Side-chain changes in a minibinder against a Campylobacter beta-lactamase

A tyrosine on one of the target's helices is the landmark of this site, which also takes in neighbouring helices and a polar loop. The target is a Campylobacter beta-lactamase, possibly a single domain of it, and the binder is a helical protein of 85 residues. All structures and binding changes here are computed, and none is measured in the laboratory.

Target sequence: MRAVSRGEWANAVQYFTAACYNYNDNEAGSCKELGVIYEYGKGGAGPQRVKKNDALSKQAYAQCCKKSGGLMRECCKKVGK

Starting binder: MSREEVRRNLRRVLESLLRYLEENGEDVLDPVKELLANAAENLEAIAKSSGDEESSETVVSALESAAEGDSPEEVKEKIREALRA

Predicted starting complex, target first:
Amino acid sequence: MRAVSRGEWANAVQYFTAACYNYNDNEAGSCKELGVIYEYGKGGAGPQRVKKNDALSKQAYAQCCKKSGGLMRECCKKVGK
Amino acid sequence: MSREEVRRNLRRVLESLLRYLEENGEDVLDPVKELLANAAENLEAIAKSSGDEESSETVVSALESAAEGDSPEEVKEKIREALRA
């Protein structure tokens, strides 16, 4: 899924949210990508803008840390672990 | 991205959030509600960027309704309703 390479940030969030919270998907990278998007906001003033959201960012990083078993240190550090 | 693909991705989001809420209960209620509100906002943005606003109105409203649920049970039922639409 490469909506990010085309600047389709709202579409990218859809994809990463589905993967990050998927019970059967142990891939923590989607959670990390989601955390970054919400930490900074993406897309500027464009039609596919995703607004910064600190609550959702911390939640995504927490999920990233959990799914990686603590091994993705950049995610775990974002939530004090 | 096509309308069909957008709706398929949204269904995957809803299925994931339903399962997440089912397994974790009230502990994740507020996070799930925030994700549903954001899903509605994102779908609205996608629809605007493709000139598809009218066809998305019903689904956006369903997501907003689910985000306003007062219990895990209410939110789950509203997610199920959105999946049937």

In the starting model, the binder's first helix runs along target Gln14, Thr17, Ala18 and that tyrosine, Tyr21. Its second helix stretches from target Gln59 and Leu56 to Ala10 and the loop around Pro47. Each trial alters the current lead, initially the starting binder, and is compared with it. Changes carry forward only where stated.

Trial 1. Valine in place of Leu17, leucine in place of Glu23, tyrosine in place of Glu41 and leucine in place of Asn42 together bring a large predicted loss of affinity. No reliable binding arrangement emerges. In the lead, Leu17 rests against target Tyr21, Glu41 forms a salt bridge with target Lys51 and Asn42 meets target Ala10, while Glu23 has no steady partner. Losing the charge pair and shortening the leucine could both contribute.

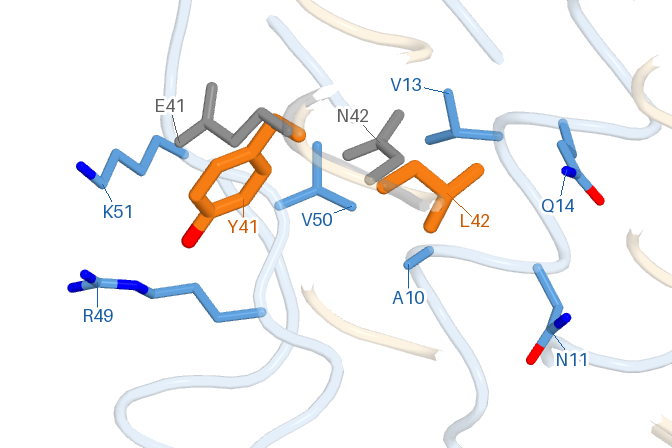
Leu42 and Tyr41, overlaid on the earlier pose near target Ala10 and Lys51, with old side chains gray, new ones orange and target residues blue. The close-ups each come from a single predicted structure, whose polar contacts are dashed; a bond that most other predictions lack is treated as absent in the text.

Trial 2. With lysine in place of Pro31, predicted affinity is far lower. The proline, in the second helix, lies against target Gln59, whereas the variant cannot be placed with confidence. A flexible, charged side chain may suit this spot poorly compared with a compact nonpolar ring.

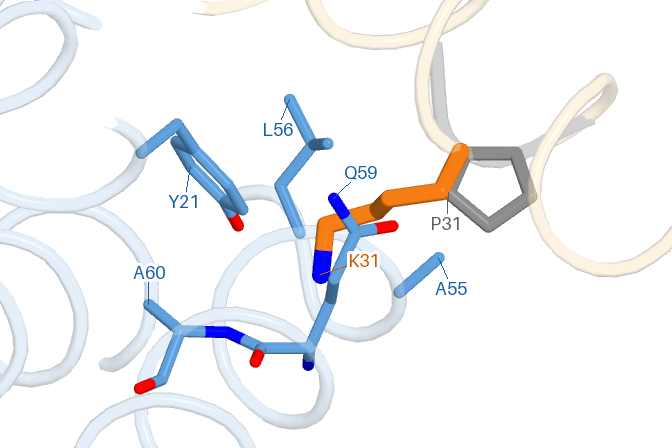
Lysine in place of Pro31, overlaid on the earlier pose near target Tyr21, Leu56 and Gln59.

Trial 3. Given alanine in place of Leu17 and valine in place of Leu35, the binder is expected to bind much worse. Both leucines contact target Tyr21, one from each helix, and Leu35 also reaches target Leu56. The variant has no dependable docking, plausibly because the shorter side chains leave this hydrophobic cluster underfilled.

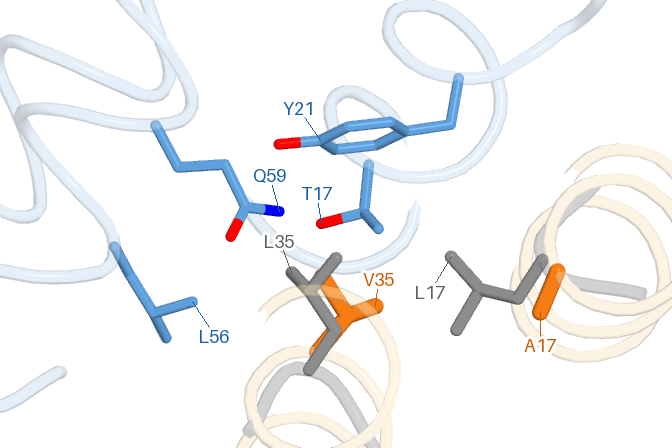
Val35 and Ala17, overlaid on the earlier pose near target Tyr21 and Leu56.

Trial 4. With isoleucine in place of Leu35, modelled engagement with the target fades. Isoleucine still meets target Tyr21 but loses target Leu56, and binder Leu17 also slips off Tyr21. The two side chains are isomers, so shape probably matters here, isoleucine branching closer to the backbone.

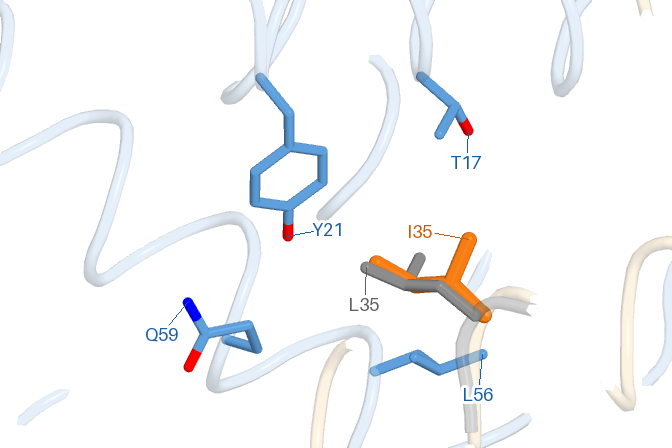
Isoleucine in place of Leu35, with target Tyr21 and Leu56.

Trial 5. After glutamine in place of Glu34 and tyrosine in place of Ser49, computed binding moves downward. Both second-helix positions keep their packing, against target Leu56 and Pro47 respectively. However, the hydrogen bonds from Glu34 to target Asn53 and from Ser49 to target Gln48 disappear, and either loss could account for the decline.

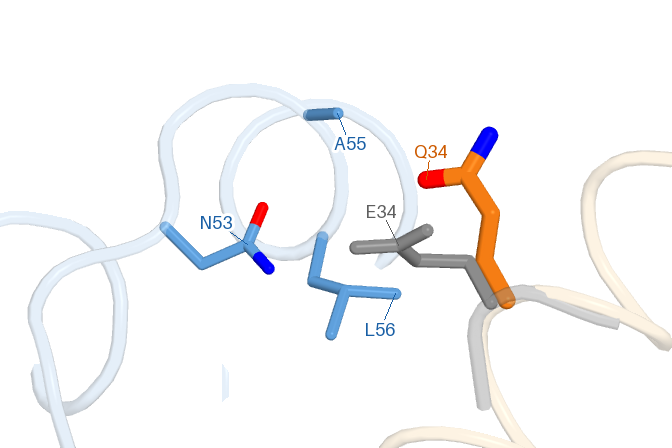
Glutamine in place of Glu34, with target Asn53 and Leu56.

Trial 6. Introducing isoleucine in place of Leu35 and glutamine in place of Ile46 leaves predicted affinity about the same. This time Ile35 holds both target Tyr21 and Leu56. Gln46 only grazes target Ala10 and Asn11, where Ile46 sat snugly. Binder Ser49 loses its hydrogen bond, and binder Glu41 gains packing against target Lys51. These contacts do not clearly explain why the pair fares better than Ile35 alone.

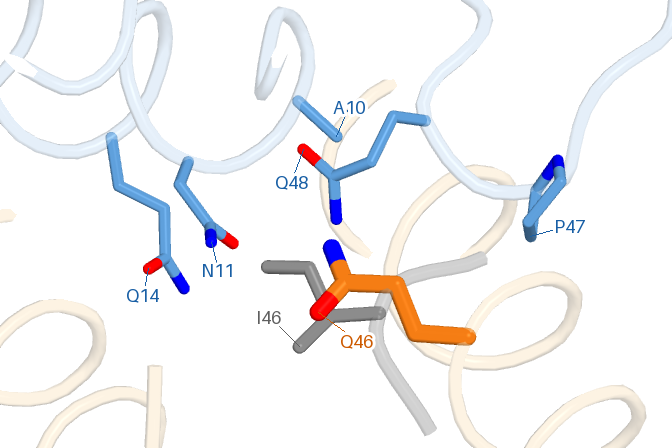
Glutamine in place of Ile46, with target Ala10, Asn11, Pro47 and Gln48.

Trial 7. Threonine in place of Glu23 and tyrosine in place of Leu43 give a predicted gain in affinity, and the variant becomes the current lead. Neither original residue has a steady target contact. Thr23, in the first helix, now brushes target Tyr23, and Tyr43, in the second, brushes target Gln14. Binder Ser16 adds packing against target Ala18. Such light contacts suggest a subtle improvement in seating, attributable to neither change alone.

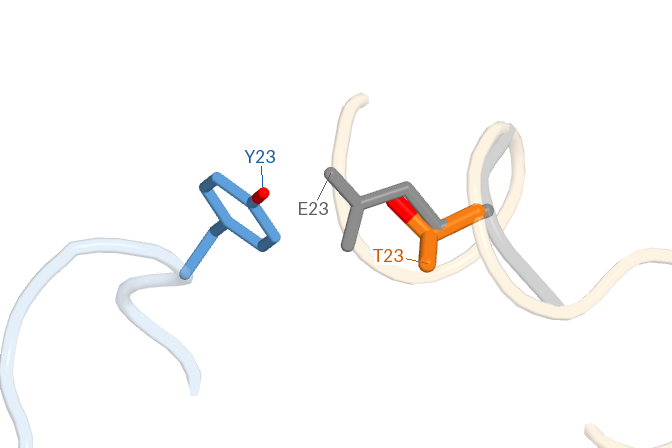
Threonine in place of Glu23, with target Tyr23.

Trial 8. With serine in place of Met1, glutamate in place of Arg11, valine in place of Asn38 and glycine in place of Ala45, predicted affinity is higher. All four pass into the current lead. Val38 gives up the asparagine's hydrogen bond to target Tyr38 but still sits against that ring and target Leu56, surroundings that may favor a small nonpolar group. Ser1 loses the methionine's contact with target Asn11, position 11 has no steady partner before or after, and Gly45 skims target Pro47. The decisive change is not isolated.

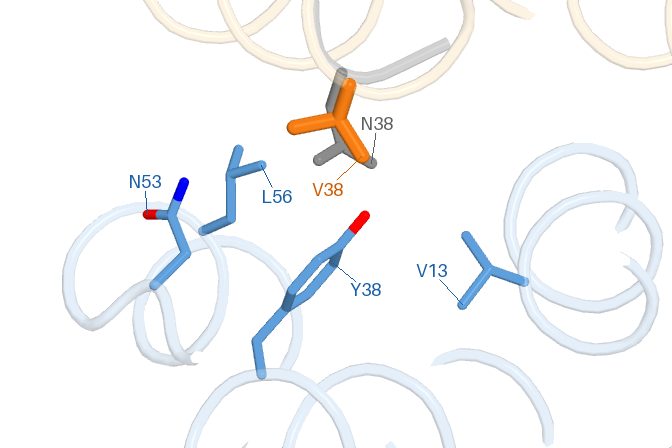
Valine in place of Asn38, with target Tyr38 and Leu56.

Trial 9. Carrying glutamine in place of Asn9, leucine in place of Tyr20, serine in place of Asn42 and glutamine in place of Lys48, the binder is expected to bind far worse. Its position on the target becomes uncertain. In the current lead, Tyr20 lies against target Tyr21 and hydrogen-bonds to target Gln59, a bond leucine cannot make. Contacts of Asn9 with target Gln14 and Asn42 with target Ala10 are also at stake, while Lys48 is peripheral.

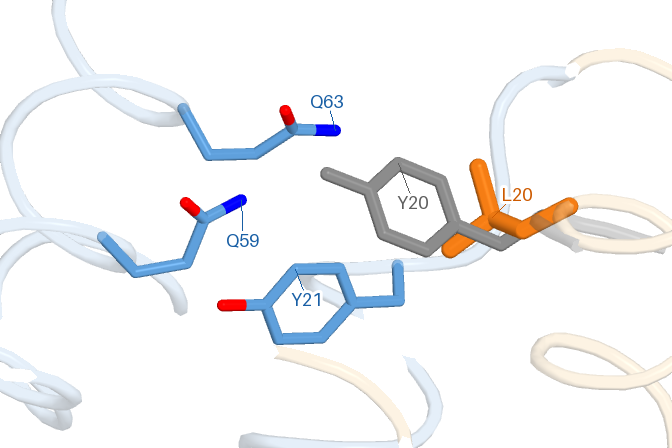
Leucine in place of Tyr20, overlaid on the earlier pose near target Tyr21 and Gln59.

Trial 10. With histidine in place of Val6, threonine in place of Ser16, methionine in place of Tyr20 and tyrosine in place of Val38, modelled engagement fades sharply. No convincing complex results. In the lead, the Val6 backbone bonds to target Gln14, and Ser16 bonds to the backbone of target Ala18. Threonine might crowd that close approach, as might a bulky ring facing target Tyr38 and Leu56. The aromatic contact with target Tyr21 is also removed.

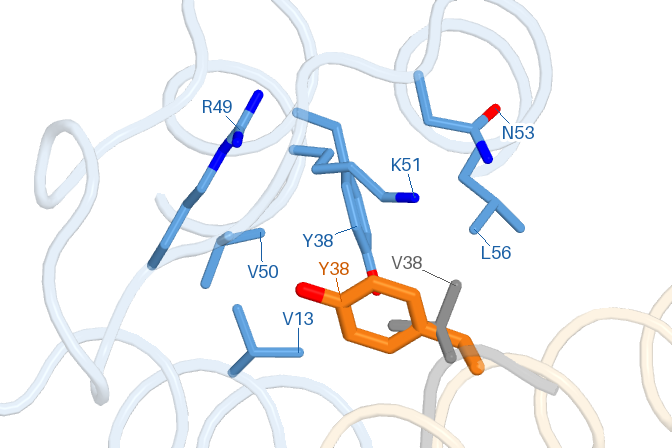
Tyrosine in place of binder Val38, with target Tyr38 and Leu56.

Trial 11. After alanine in place of Ser65, computed binding moves neither up nor down to any clear degree. This third-helix position has no steady target contact with either side chain, which fits the result. The lead keeps serine.

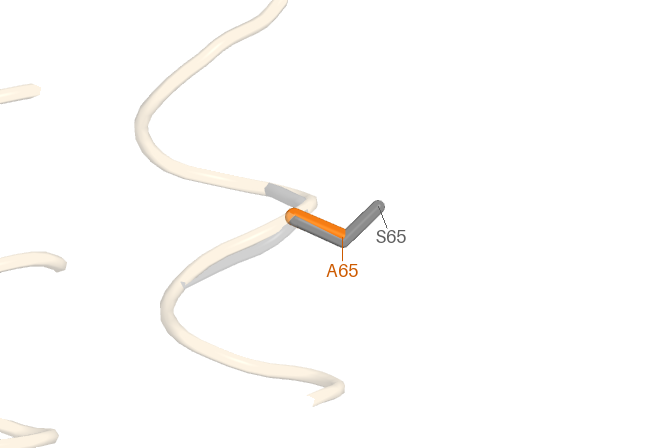
Alanine in place of Ser65, with no target residue near enough to draw.

Trial 12. Introducing methionine in place of Val6, lysine in place of Leu10, tyrosine in place of Glu34 and lysine in place of Asn42 greatly decreases predicted affinity. The model finds no secure placement. Val6 and Leu10 adjoin target Gln14 in the lead, Glu34 bonds to target Asn53, and Asn42 meets target Ala10. Removing the carboxylate while adding two positive charges could disturb several of these contacts.

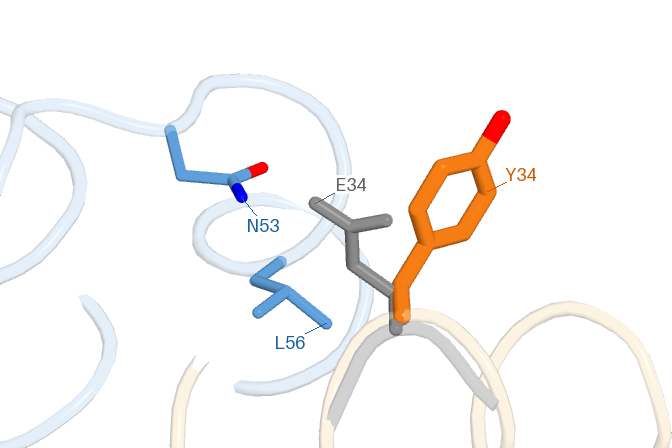
Tyrosine in place of Glu34, overlaid on the earlier pose near target Asn53 and Leu56.

Trial 13. Glutamate in place of Ser16, isoleucine in place of both Leu35 and Val38, and arginine in place of Tyr43 produce a large predicted loss. The binding geometry is unresolved. Ser16 fits against target Ala18 and Tyr21, where a longer, charged group may lack room. The isoleucines reshape the surface facing target Leu56, while Tyr43 has only a glancing contact to lose.

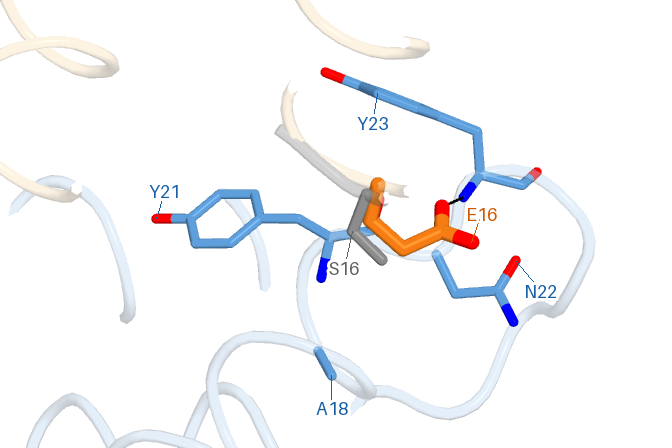
Glutamate in place of Ser16, with target Ala18, Tyr21 and Asn22.

Trial 14. With alanine in place of Ser16, lysine in place of Tyr20, methionine in place of Glu34 and phenylalanine in place of Leu35, predicted affinity is much lower. No trustworthy arrangement remains to inspect. Alanine and methionine cannot reproduce the side-chain bonds to target Ala18 and Asn53, and the other changes put a charge and a larger ring beside target Tyr21. Any of these could be responsible.

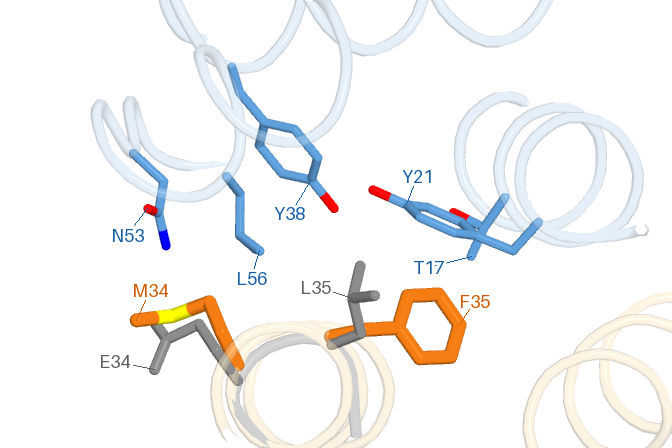
Phe35 and Met34, overlaid on the earlier pose near target Tyr21, Asn53 and Leu56.

Trial 15. Given aspartate in place of both Pro31 and Glu34, methionine in place of Leu35 and glutamate in place of Val38, the binder is expected to bind much worse. It docks without confidence. In the lead, these second-helix residues cover target Gln59, Leu56, Tyr21 and Tyr38. Burying new carboxylates on this partly hydrophobic surface is probably costly, and Asp34 may be too short to reach target Asn53.

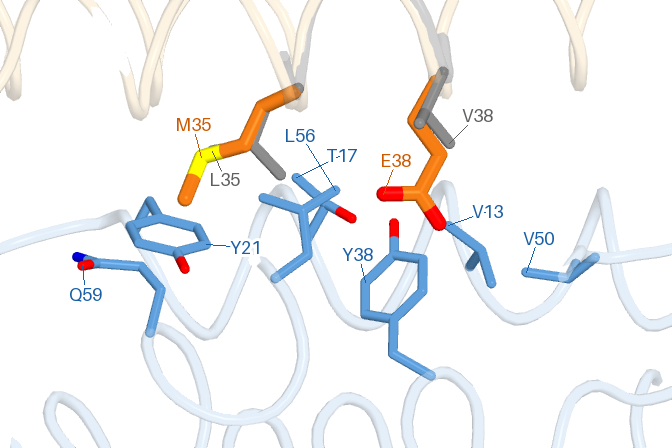
Met35 and Glu38, overlaid on the earlier pose near target Tyr21, Tyr38 and Leu56.

Trial 16. With leucine in place of Pro31, modelled engagement intensifies, and the variant becomes the current lead. Leucine keeps the contact with target Gln59 and also reaches target Tyr21, apparently extending the hydrophobic cluster. Target Gln14 gains hydrogen bonds to binder Asn42 and the backbone of binder Ala39, while losing its bond to binder Val6. Binder Ser16 leaves target Tyr21, and binder Tyr20 loses its bond to target Gln59, so that bond appears dispensable.

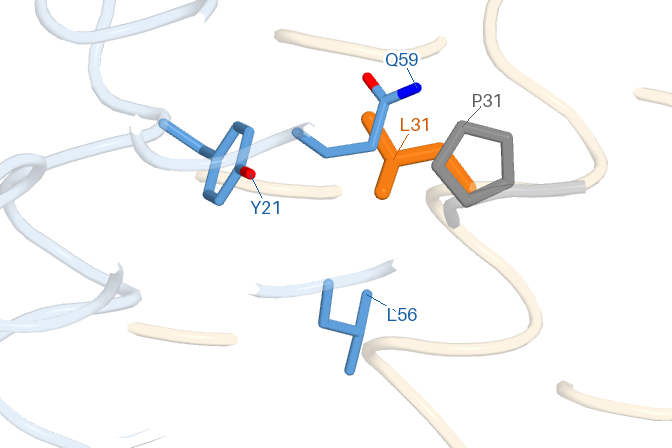
Leucine in place of Pro31, with target Tyr21, Leu56 and Gln59.

Trial 17. After arginine in place of Leu10 and glycine in place of Ala39, computed binding moves downward. Arg10, like the leucine, only skims target Gln14, but Gly39 loses the backbone bond to it. Glycine may loosen the helix, though its effect is not isolated. First-helix contacts with target Tyr15, Thr17 and Tyr21 also lapse, and new ones with target Glu8, Gln14 and Lys51 seem not to compensate.

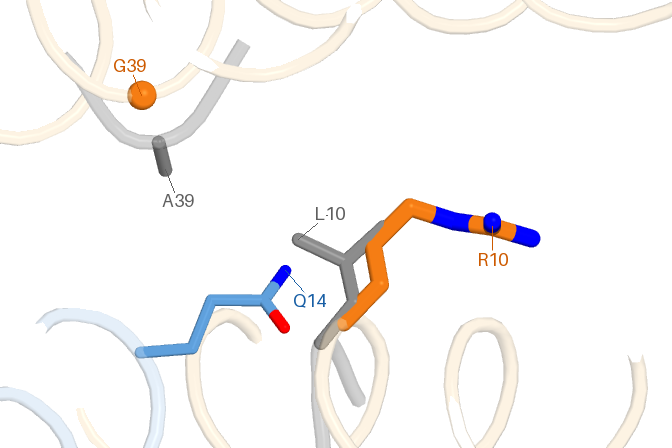
Arginine in place of Leu10 and glycine in place of Ala39, with target Gln14.

Trial 18. Introducing glutamate in place of Asn9, methionine in place of Tyr20, lysine in place of Glu41 and isoleucine in place of Asn42 steeply decreases predicted affinity. No well-defined complex is obtained. Lys41 would face target Lys51 with a like charge, and Ile42 lacks the amide that bonds to target Gln14. The lead's contacts from Asn9 to target Gln14 and Tyr15, and from Tyr20 to target Tyr21, may suffer too.

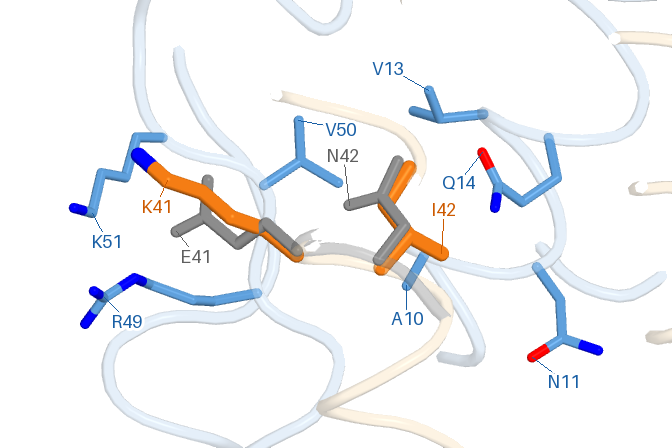
Ile42 and Lys41, overlaid on the earlier pose near target Gln14 and Lys51.

Trial 19. Alanine in place of Val13 brings a predicted loss of affinity. This first-helix valine spans target Gln14, Thr17 and Ala18, and alanine no longer reaches Ala18. Binder Ala39 and Asn42 lose their bonds to Gln14, and binder Asn9 shifts from Gln14 to target Asn11. Binder Glu5 gains a salt bridge with target Arg6 but approaches the like-charged target Glu8. Valine's extra bulk seems to hold the helices in register.

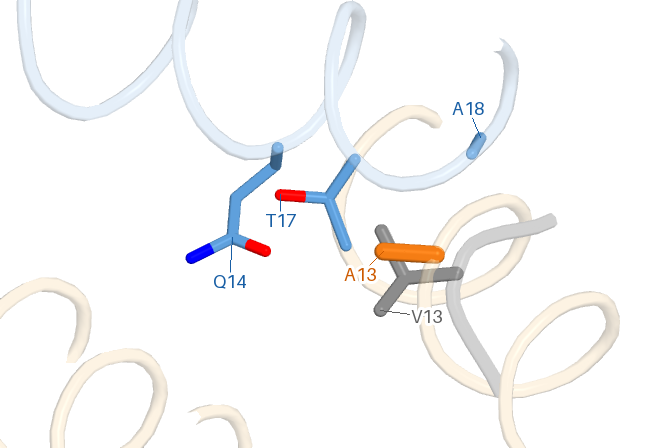
Alanine in place of Val13, with target Gln14, Thr17 and Ala18.

The best design is the lead from trial 16, which has a confidently modelled interface and is predicted to bind far better than the start. It carries Ser1, Glu11, Thr23, Leu31, Val38, Tyr43 and Gly45.

Final binder: SSREEVRRNLERVLESLLRYLETNGEDVLDLVKELLAVAAENYEGIAKSSGDEESSETVVSALESAAEGDSPEEVKEKIREALRA

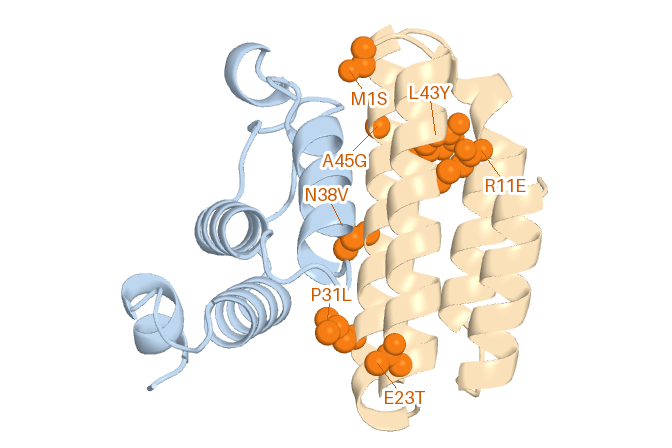
The final complex, with the target pale blue, the binder pale orange and side chains that differ from the start as orange spheres.

The predictions favor a hydrophobic cluster around target Tyr21 and Leu56, supplied by binder Leu17, Tyr20, Leu31 and Leu35, with Val38 against target Tyr38 and Val13 against target Thr17 and Ala18. Single changes support leucine at 31 and 35 and valine at 13. Evidence for the polar contacts comes from combined changes and is less certain. It favors a small hydroxyl at binder position 16 for the target Ala18 backbone, glutamates at 34 and 41 for target Asn53 and Lys51, and Ala39 with Asn42 for target Gln14. Binder Ile46 and Ser49 complete the interface, but a variant that weakens their contacts holds level. The models argue against shrinking the central nonpolar residues, placing charges among them, or removing several polar partners at once.